# A nanobody against a Variovorax transporter

## The starting interface

The starting design is a nanobody set against a helical face of a Variovorax transporter, whose sequence here may be only one domain.

Target: MNPDIQLRHDVFAQLNWDPAVNACDVDVCVENGVVTLRGEVADEAQRQAAERAARRTEGLTTLQNRLIVRDSAGLHTLTQRTA

Starting nanobody: QVQLQESGGGLVQAGGSLRLSCAASGNTSSIYGDGWYRQAPGKERELVASIYSSGRTDYADSVKGRFTISRDNAKNTVYLQMNSLKPEDTAVYYCAAMELSESPYDYGILTATIYWGQGTQVTVSS

A model of the two together, with the target as the first chain:
């Protein structure tokens, strides 16, 4: 498997393993070993949680966190956990 | 789909060891990796250890050096060896299996589905 594709899958798995992270609007891009998180999260706490989860990935060396916060005031809960 | 059955929980003295088992059945062909979670009373569920189809493993900082995750592919079973147990390790432990899929028509969009076991209690007495 292409190493960038494998790293993308590994990072994506970390985002979804972590119960503190809502990754439904998060996309993971990897090029030449550089991992970029992009998309939207509910608040800064989620943005930081996504970065911490991604950094648990073995083999990750460079991470660019380009997640945008939809509600900087933190007044909404955007939990979309369904069975 | 995938069904998971945990076993091996129980009561143990601090400093002791337990081995948890998670047997998987059903269609496991798309499983990317397996993990163990725990949830103590009044706390959020946390990821403790994960193992991927490549054999790579990850651990929470609180258990590094004490817990070991492993997989027996012939038995379709994942294990969590827990050594040097502390009262803080007391929790319900859940095994999980993650199915990843990538859509060929949606620019390689990844999706994840997590299958859960019913949980097994681990109690560590001081």
């Amino acid at each position: 498997m292409n190493p960038d594709i494998q790293l993308r899958h590994d990072v994506f798995a970390q985002l979804n393993w972590d119960p503190a992270v809502n990754a439904c609007d998060v996309d993971v891009c990897v090029e030449n070993g550089v991992v970029t998180l992009r998309g939207e999260v509910a608040d800064e706490a989620q943005r930081q949680a996504a970065e911490r989860a991604a950094r648990r990935t073995e083999g990750l060396t460079t991470l660019q966190n380009r997640l945008i916060v939809r509600d900087s005031a933190g007044l909404h809960t955007l939990t979309q956990r369904t069975a | 789909q995938v069904q998971l059955q945990e076993s091996g929980g129980g009561l143990v003295q601090a400093g002791g060891s337990l081995r948890l088992s998670c047997a998987a059945s059903g269609n496991t062909s798309s499983i990317y990796g397996d993990g163990w979670y725990r949830q103590a009373p009044g706390k959020e569920r946390e990821l403790v250890a994960s193992i991927y189809s490549s054999g790579r493993t990850d651990y929470a900082d609180s258990v590094k050096g004490r817990f070991t995750i492993s997989r027996d592919n012939a038995k379709n079973t994942v294990y969590l060896q827990m050594n040097s147990l502390k009262p803080e390790d007391t929790a319900v432990y859940y095994c999980a299996a993650m199915e990843l899929s990538e859509s060929p028509y949606d620019y390689g969009i990844l999706t994840a589905t997590i299958y859960w076991g019913q949980g097994t209690q681990v109690t560590v007495s001081s």

Residues are numbered sequentially along each chain, without an antibody scheme. All structures and binding outcomes here come from computational prediction, and none is measured.

The nanobody surrounds target Trp17 with framework residues Tyr37 and Leu47 and CDR3 residues Met98 and Ile114. Its Leu100 and Leu110 cover target His9 and Phe12, while Tyr32 in CDR1 hydrogen-bonds to target Asp10. In CDR2, Tyr52 hydrogen-bonds to target Gln14, and Arg56 forms a salt bridge with target Asp10.

Each candidate carries mutations in the nanobody and is compared with the parent sequence, the best design so far.

## Around target Trp17 and the edges of the site

The first candidate, Gly33 to Ser with Ile109 to Arg, is predicted to bind more strongly than the starting design. Where glycine hardly reaches target Trp17, serine rests against it and makes a hydrogen bond. Position 109 trades a glancing contact with target Arg8 for contact with Asp27, an acidic neighbor that plausibly suits arginine. Either mutation could be responsible, and both enter the parent sequence.

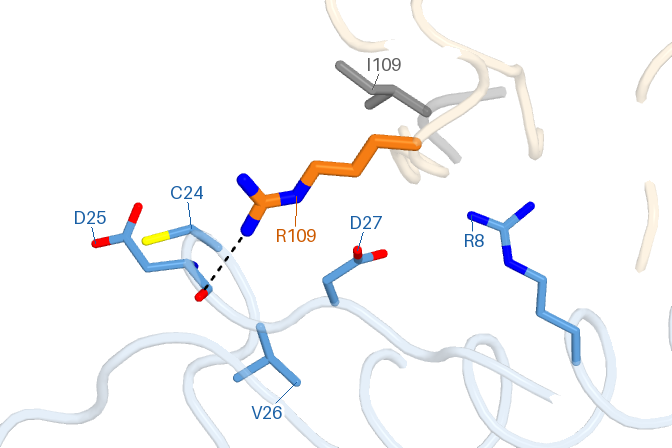
Ile109 to Arg beside target Arg8 and Cys24 through Asp27, with the old side chain gray, the new one orange and target residues blue. Only one of the repeated predictions is pictured each time, with dashes for its possible hydrogen bonds; the description keeps to bonds found in a majority of the models.

Leu110 to Val with Ile114 to Lys leaves a much weaker predicted binder. The shorter valine keeps target His9 and Phe12 but loses Arg8. Lysine still lies against target Trp17 and hydrogen-bonds to the Asn16 backbone, but its charge may be unwelcome in this nonpolar spot.

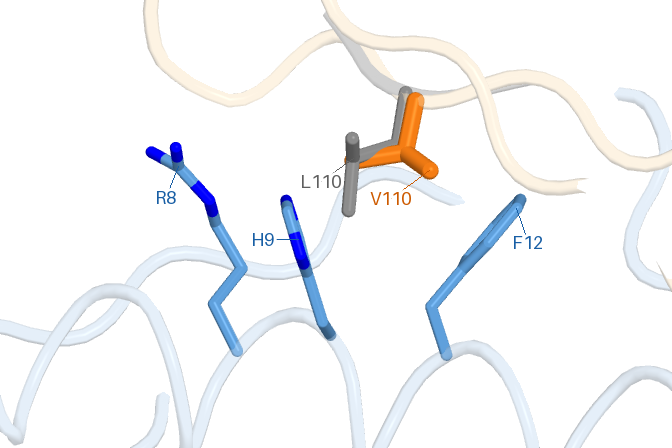
Leu110 to Val beside target Arg8, His9 and Phe12.

Arg56 to Ser with Arg109 to Val is expected to lower affinity. In this parent, binder Arg56 forms a salt bridge with target Glu58, which serine replaces with a hydrogen bond. Valine loses target Asp27 and only grazes Arg8. Both mutations remove a positive charge near an acidic residue, so either could be costly.

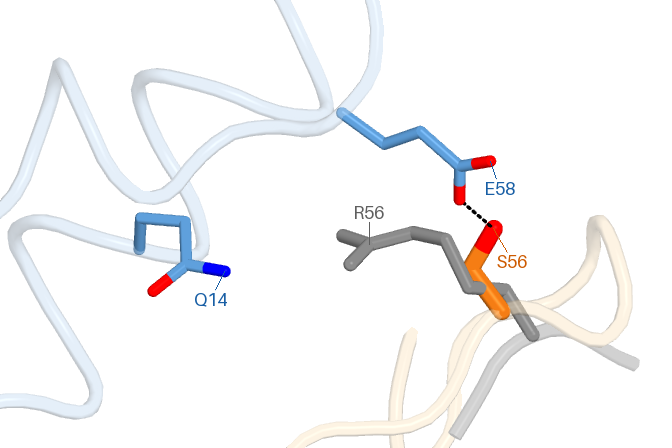
Binder Arg56 to Ser beside target Gln14 and Glu58.

Asp34 to Leu with Gly35 to Leu marks a large regression in predicted binding. Both original CDR1 residues only brush target Trp17, and the candidate has no reliable bound arrangement. Two leucines may crowd the tryptophan or disturb the nanobody's own fold.

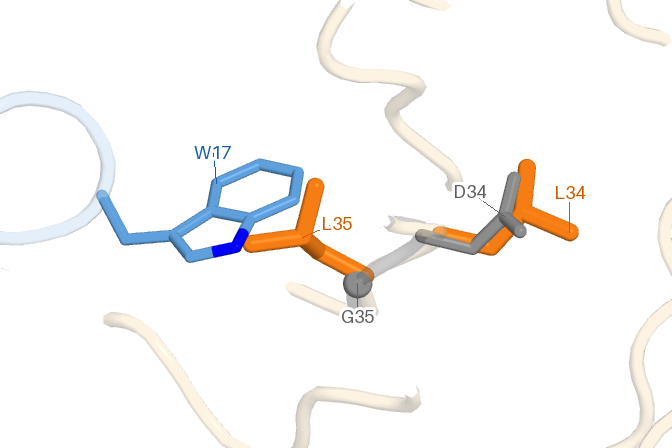
Asp34 to Leu and Gly35 to Leu near target Trp17, with the candidate overlaid on the parent's pose.

With Ala97 to Ser and Arg109 to Gly, modelled binding is weaker than the parent's. Position 97 stays at the fringe of target Trp17, while glycine gives up most of arginine's contact with target Asp27. That makes position 109 the likelier cause, though it is not tested alone.

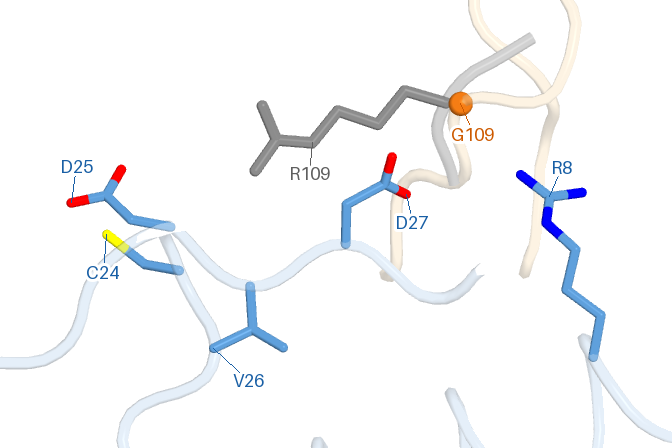
Arg109 to Gly beside target Arg8 and Cys24 through Asp27.

## CDR2 and CDR3 along the target helix

Tyr52 to Leu with Arg109 to Val gives a much weaker predicted binder. Leucine touches target Asp10 but loses tyrosine's contact with Ala13 and hydrogen bond to Gln14. Binder Asp58 also loses its bond to target Gln14, and valine again has little contact with target Asp27. The earlier Val109 candidate falls less far, suggesting that leucine adds a cost.

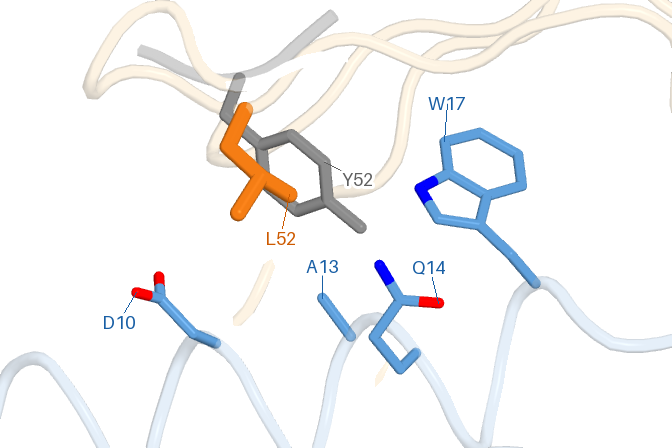
Tyr52 to Leu beside target Asp10, Ala13, Gln14 and Trp17.

Leu110 to Lys with Ile114 to Thr should lower affinity sharply, and the prediction finds no dependable pose. Leu110 normally covers target Arg8, His9 and Phe12, and Ile114 meets target Trp17. Lysine would bring positive charge near that arginine, while threonine offers the tryptophan less nonpolar surface.

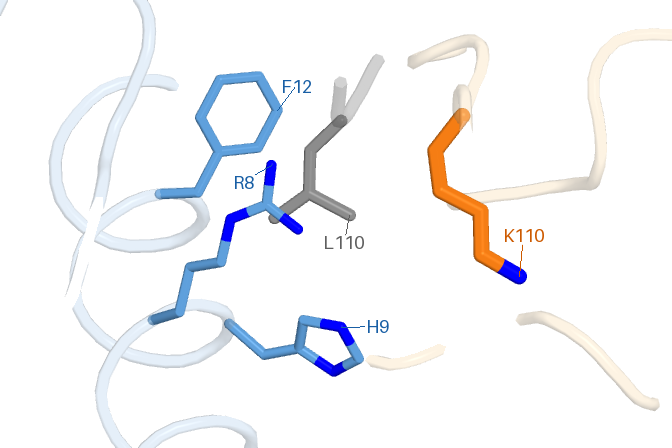
Leu110 to Lys near target Arg8, His9 and Phe12, with the candidate overlaid on the parent's pose.

Tyr52 to Met with Thr113 to Lys is a predicted improvement. Methionine gives up the hydrogen bond to target Gln14 but lies along Asp10, Ala13 and Gln14, perhaps because its flexible, unbranched chain follows the helix better than leucine does. Binder Asp58 gains a salt bridge with target Arg56, and binder Tyr59 a backbone hydrogen bond to it. Neither residue at 113 holds a lasting target contact, although an indirect effect remains possible. Both mutations join the parent sequence.

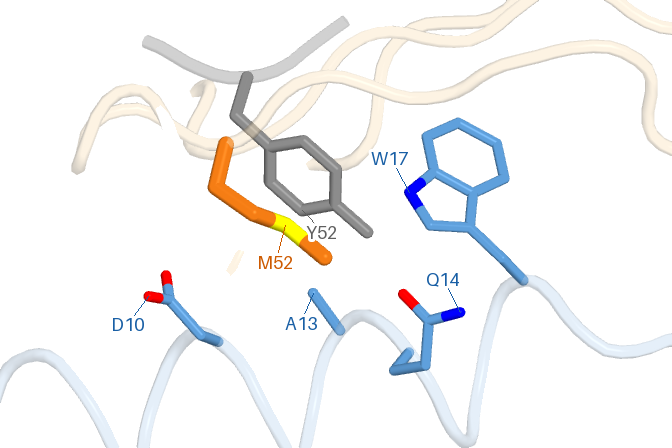
Tyr52 to Met beside target Asp10, Ala13, Gln14 and Trp17.

The candidate carrying Met98 to Gln and Leu110 to Phe is computed to bind far less strongly, with no trustworthy pose. Met98 normally spans target Ala13, Asn16 and Trp17, where glutamine would introduce a polar amide. Phenylalanine may be too bulky for leucine's place against target Arg8, His9 and Phe12.

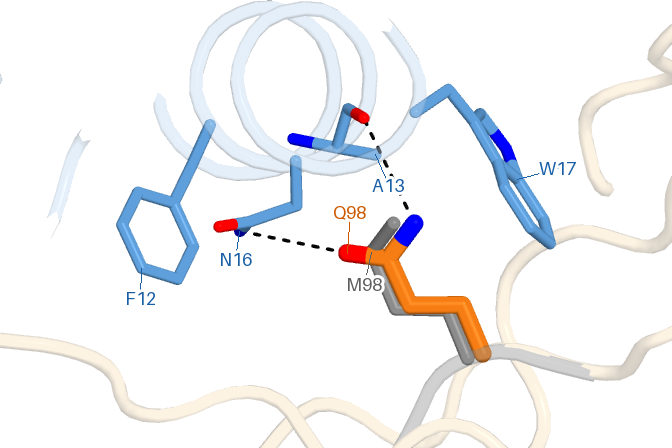
Met98 to Gln beside target Phe12, Ala13, Asn16 and Trp17.

Ser33 to Gly with Arg109 to Ile leaves predicted binding much weaker. These reversions remove serine's hydrogen bond to target Trp17 and the bond that arginine now makes to the target Cys24 backbone. Binder Met52 also leaves target Asp10, Ala13 and Gln14 for Trp17, so the original pair of mutations may help keep CDR2 seated.

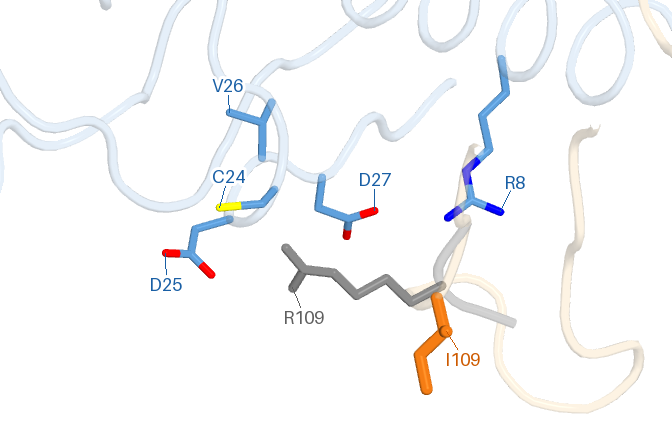
Arg109 to Ile beside target Arg8 and Cys24 through Asp27.

Ser33 to Tyr with Leu110 to Thr is expected to reduce affinity greatly, and no convincing complex emerges. Tyrosine probably needs more room than serine's niche beside target Trp17 allows. Threonine, smaller and more polar than leucine, is likely a poorer cover for target Arg8, His9 and Phe12.

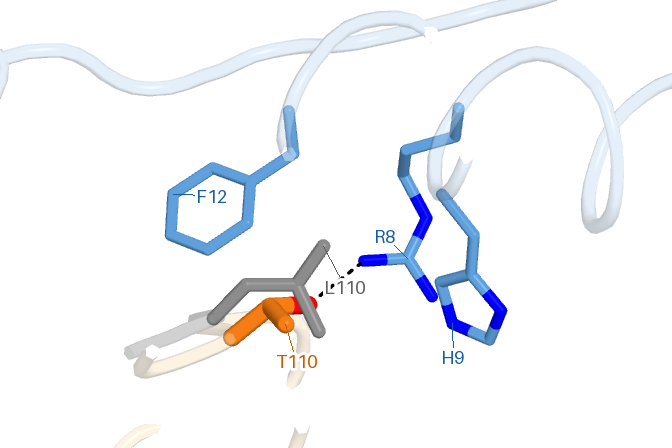
Leu110 to Thr beside target Arg8, His9 and Phe12.

## Around target Asp10 and Glu58

Tyr32 to Ser with Ser54 to Ala brings a large predicted setback. In the parent, both hydroxyls hydrogen-bond to target Asp10, while Tyr32 also leans on target His9 and Ser54 on target Gln6. Neither replacement keeps a stable contact, presumably because serine is too short and alanine has no hydroxyl.

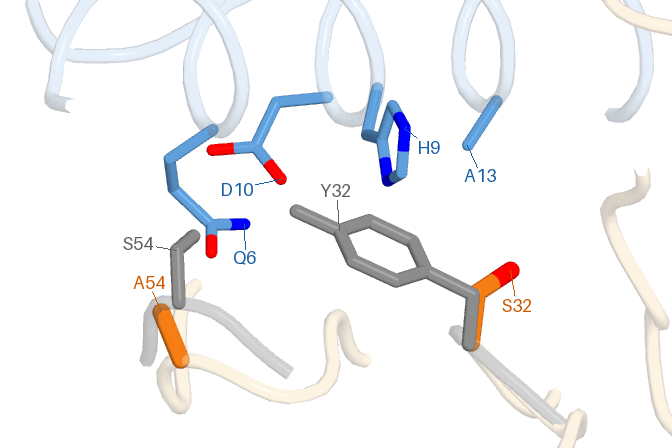
Tyr32 to Ser and Ser54 to Ala beside target Gln6, His9, Asp10 and Ala13.

With Ser33 to Ala and Ser54 to Trp, modelled binding falls far below the parent's. Alanine touches target Trp17 but cannot hydrogen-bond through its side chain. The new tryptophan bonds to target Asp10 but loses Gln6. Binder Met52 again leaves its stretch of helix, as it does with Gly33, which suggests a supporting role for Ser33.

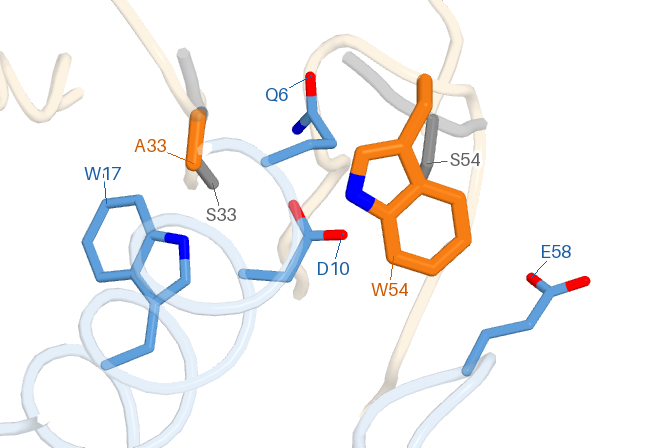
Ser33 to Ala and Ser54 to Trp near target Gln6, Asp10, Trp17 and Glu58, with the parent overlaid on the new pose.

Arg56 to Ser with Leu100 to Ile yields a stronger predicted binder. Serine gives up binder Arg56's salt bridge, here with target Asp10, but still touches and hydrogen-bonds to target Glu58. Isoleucine keeps target His9 and Phe12 and adds Ala13, possibly a closer nonpolar fit. Ser56 also appears in a weaker candidate, so that earlier loss may owe more to Val109, although the parents differ. Both mutations are carried forward.

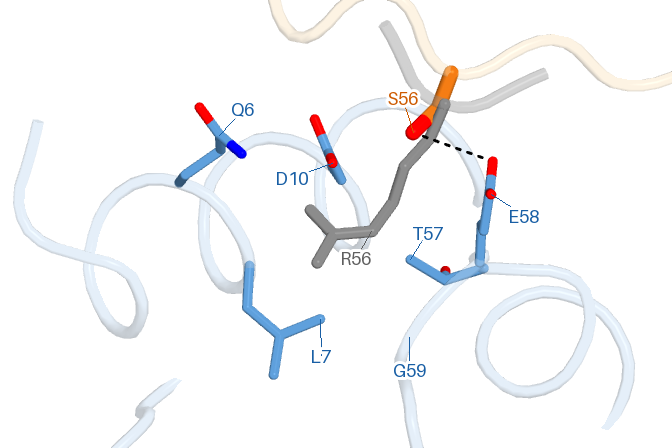
Binder Arg56 to Ser beside target Gln6, Leu7, Asp10, Thr57, Glu58 and Gly59.

Met52 to Lys with Ile114 to Leu is expected to cut affinity steeply. Lysine forms a salt bridge with target Asp10 but abandons Ala13 and Gln14, while binder Ser54 loses target Gln6 and Asp10. The new charge pair seems a poor exchange for those contacts. Leucine still meets target Trp17, so its share is unclear.

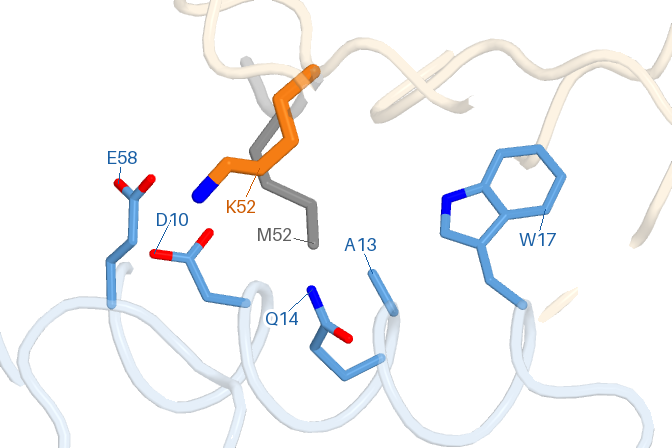
Met52 to Lys beside target Asp10, Ala13, Gln14, Trp17 and Glu58.

Tyr32 to Ser with Ile114 to Leu is a large step down in predicted binding. Serine loses the hydrogen bond to target Asp10 and scarcely reaches His9, and binder Asp58 loses its bond to target Gln14. Leucine again keeps target Trp17. Losing tyrosine is the more visible explanation, but leucine's different branching could also matter.

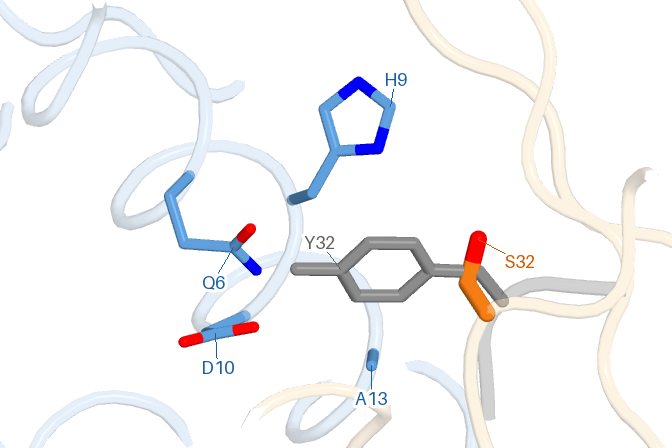
Tyr32 to Ser beside target Gln6, His9, Asp10 and Ala13.

## The resulting interface

The best design carries Ser33, Met52, Ser56, Ile100, Arg109 and Lys113. It is predicted to bind far better than the starting nanobody, with a confidently modelled interface.

Final nanobody: QVQLQESGGGLVQAGGSLRLSCAASGNTSSIYSDGWYRQAPGKERELVASIMSSGSTDYADSVKGRFTISRDNAKNTVYLQMNSLKPEDTAVYYCAAMEISESPYDYGRLTAKIYWGQGTQVTVSS

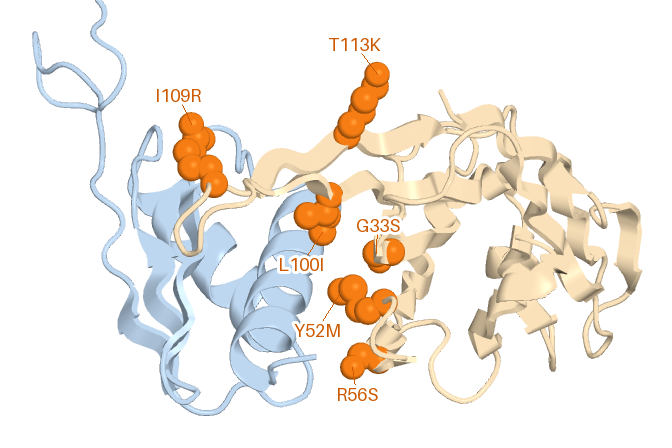
The final complex, with the target pale blue, the binder pale orange and side chains that differ from the start as orange spheres.

Because the mutations come in pairs, preferences at single positions are inferences. The predictions favor enclosing target Trp17 with binder Tyr37, Leu47, Met98 and Ile114, alongside a small hydrogen-bonding serine at 33. Target His9 and Phe12 appear to want medium-sized aliphatic side chains, supplied by binder Ile100 and Leu110.

Around target Asp10, the predictions favor hydroxyls from binder Tyr32 and Ser54, with flexible Met52 lying along the helix. At the edges, they favor arginine at binder 109 near target Cys24 and Asp27, and binder Asp58 facing target Gln14 and Arg56. Serine suffices at binder 56 beside target Glu58.

They disfavor bulky replacements at binder positions 33 to 35 and 54, shortening Tyr32, and adding polarity or charge at 98, 110 or 114. Even conservative swaps at 110 and 114 appear only in much weaker candidates, and a salt bridge from position 52 seems no substitute for a close fit along the helix.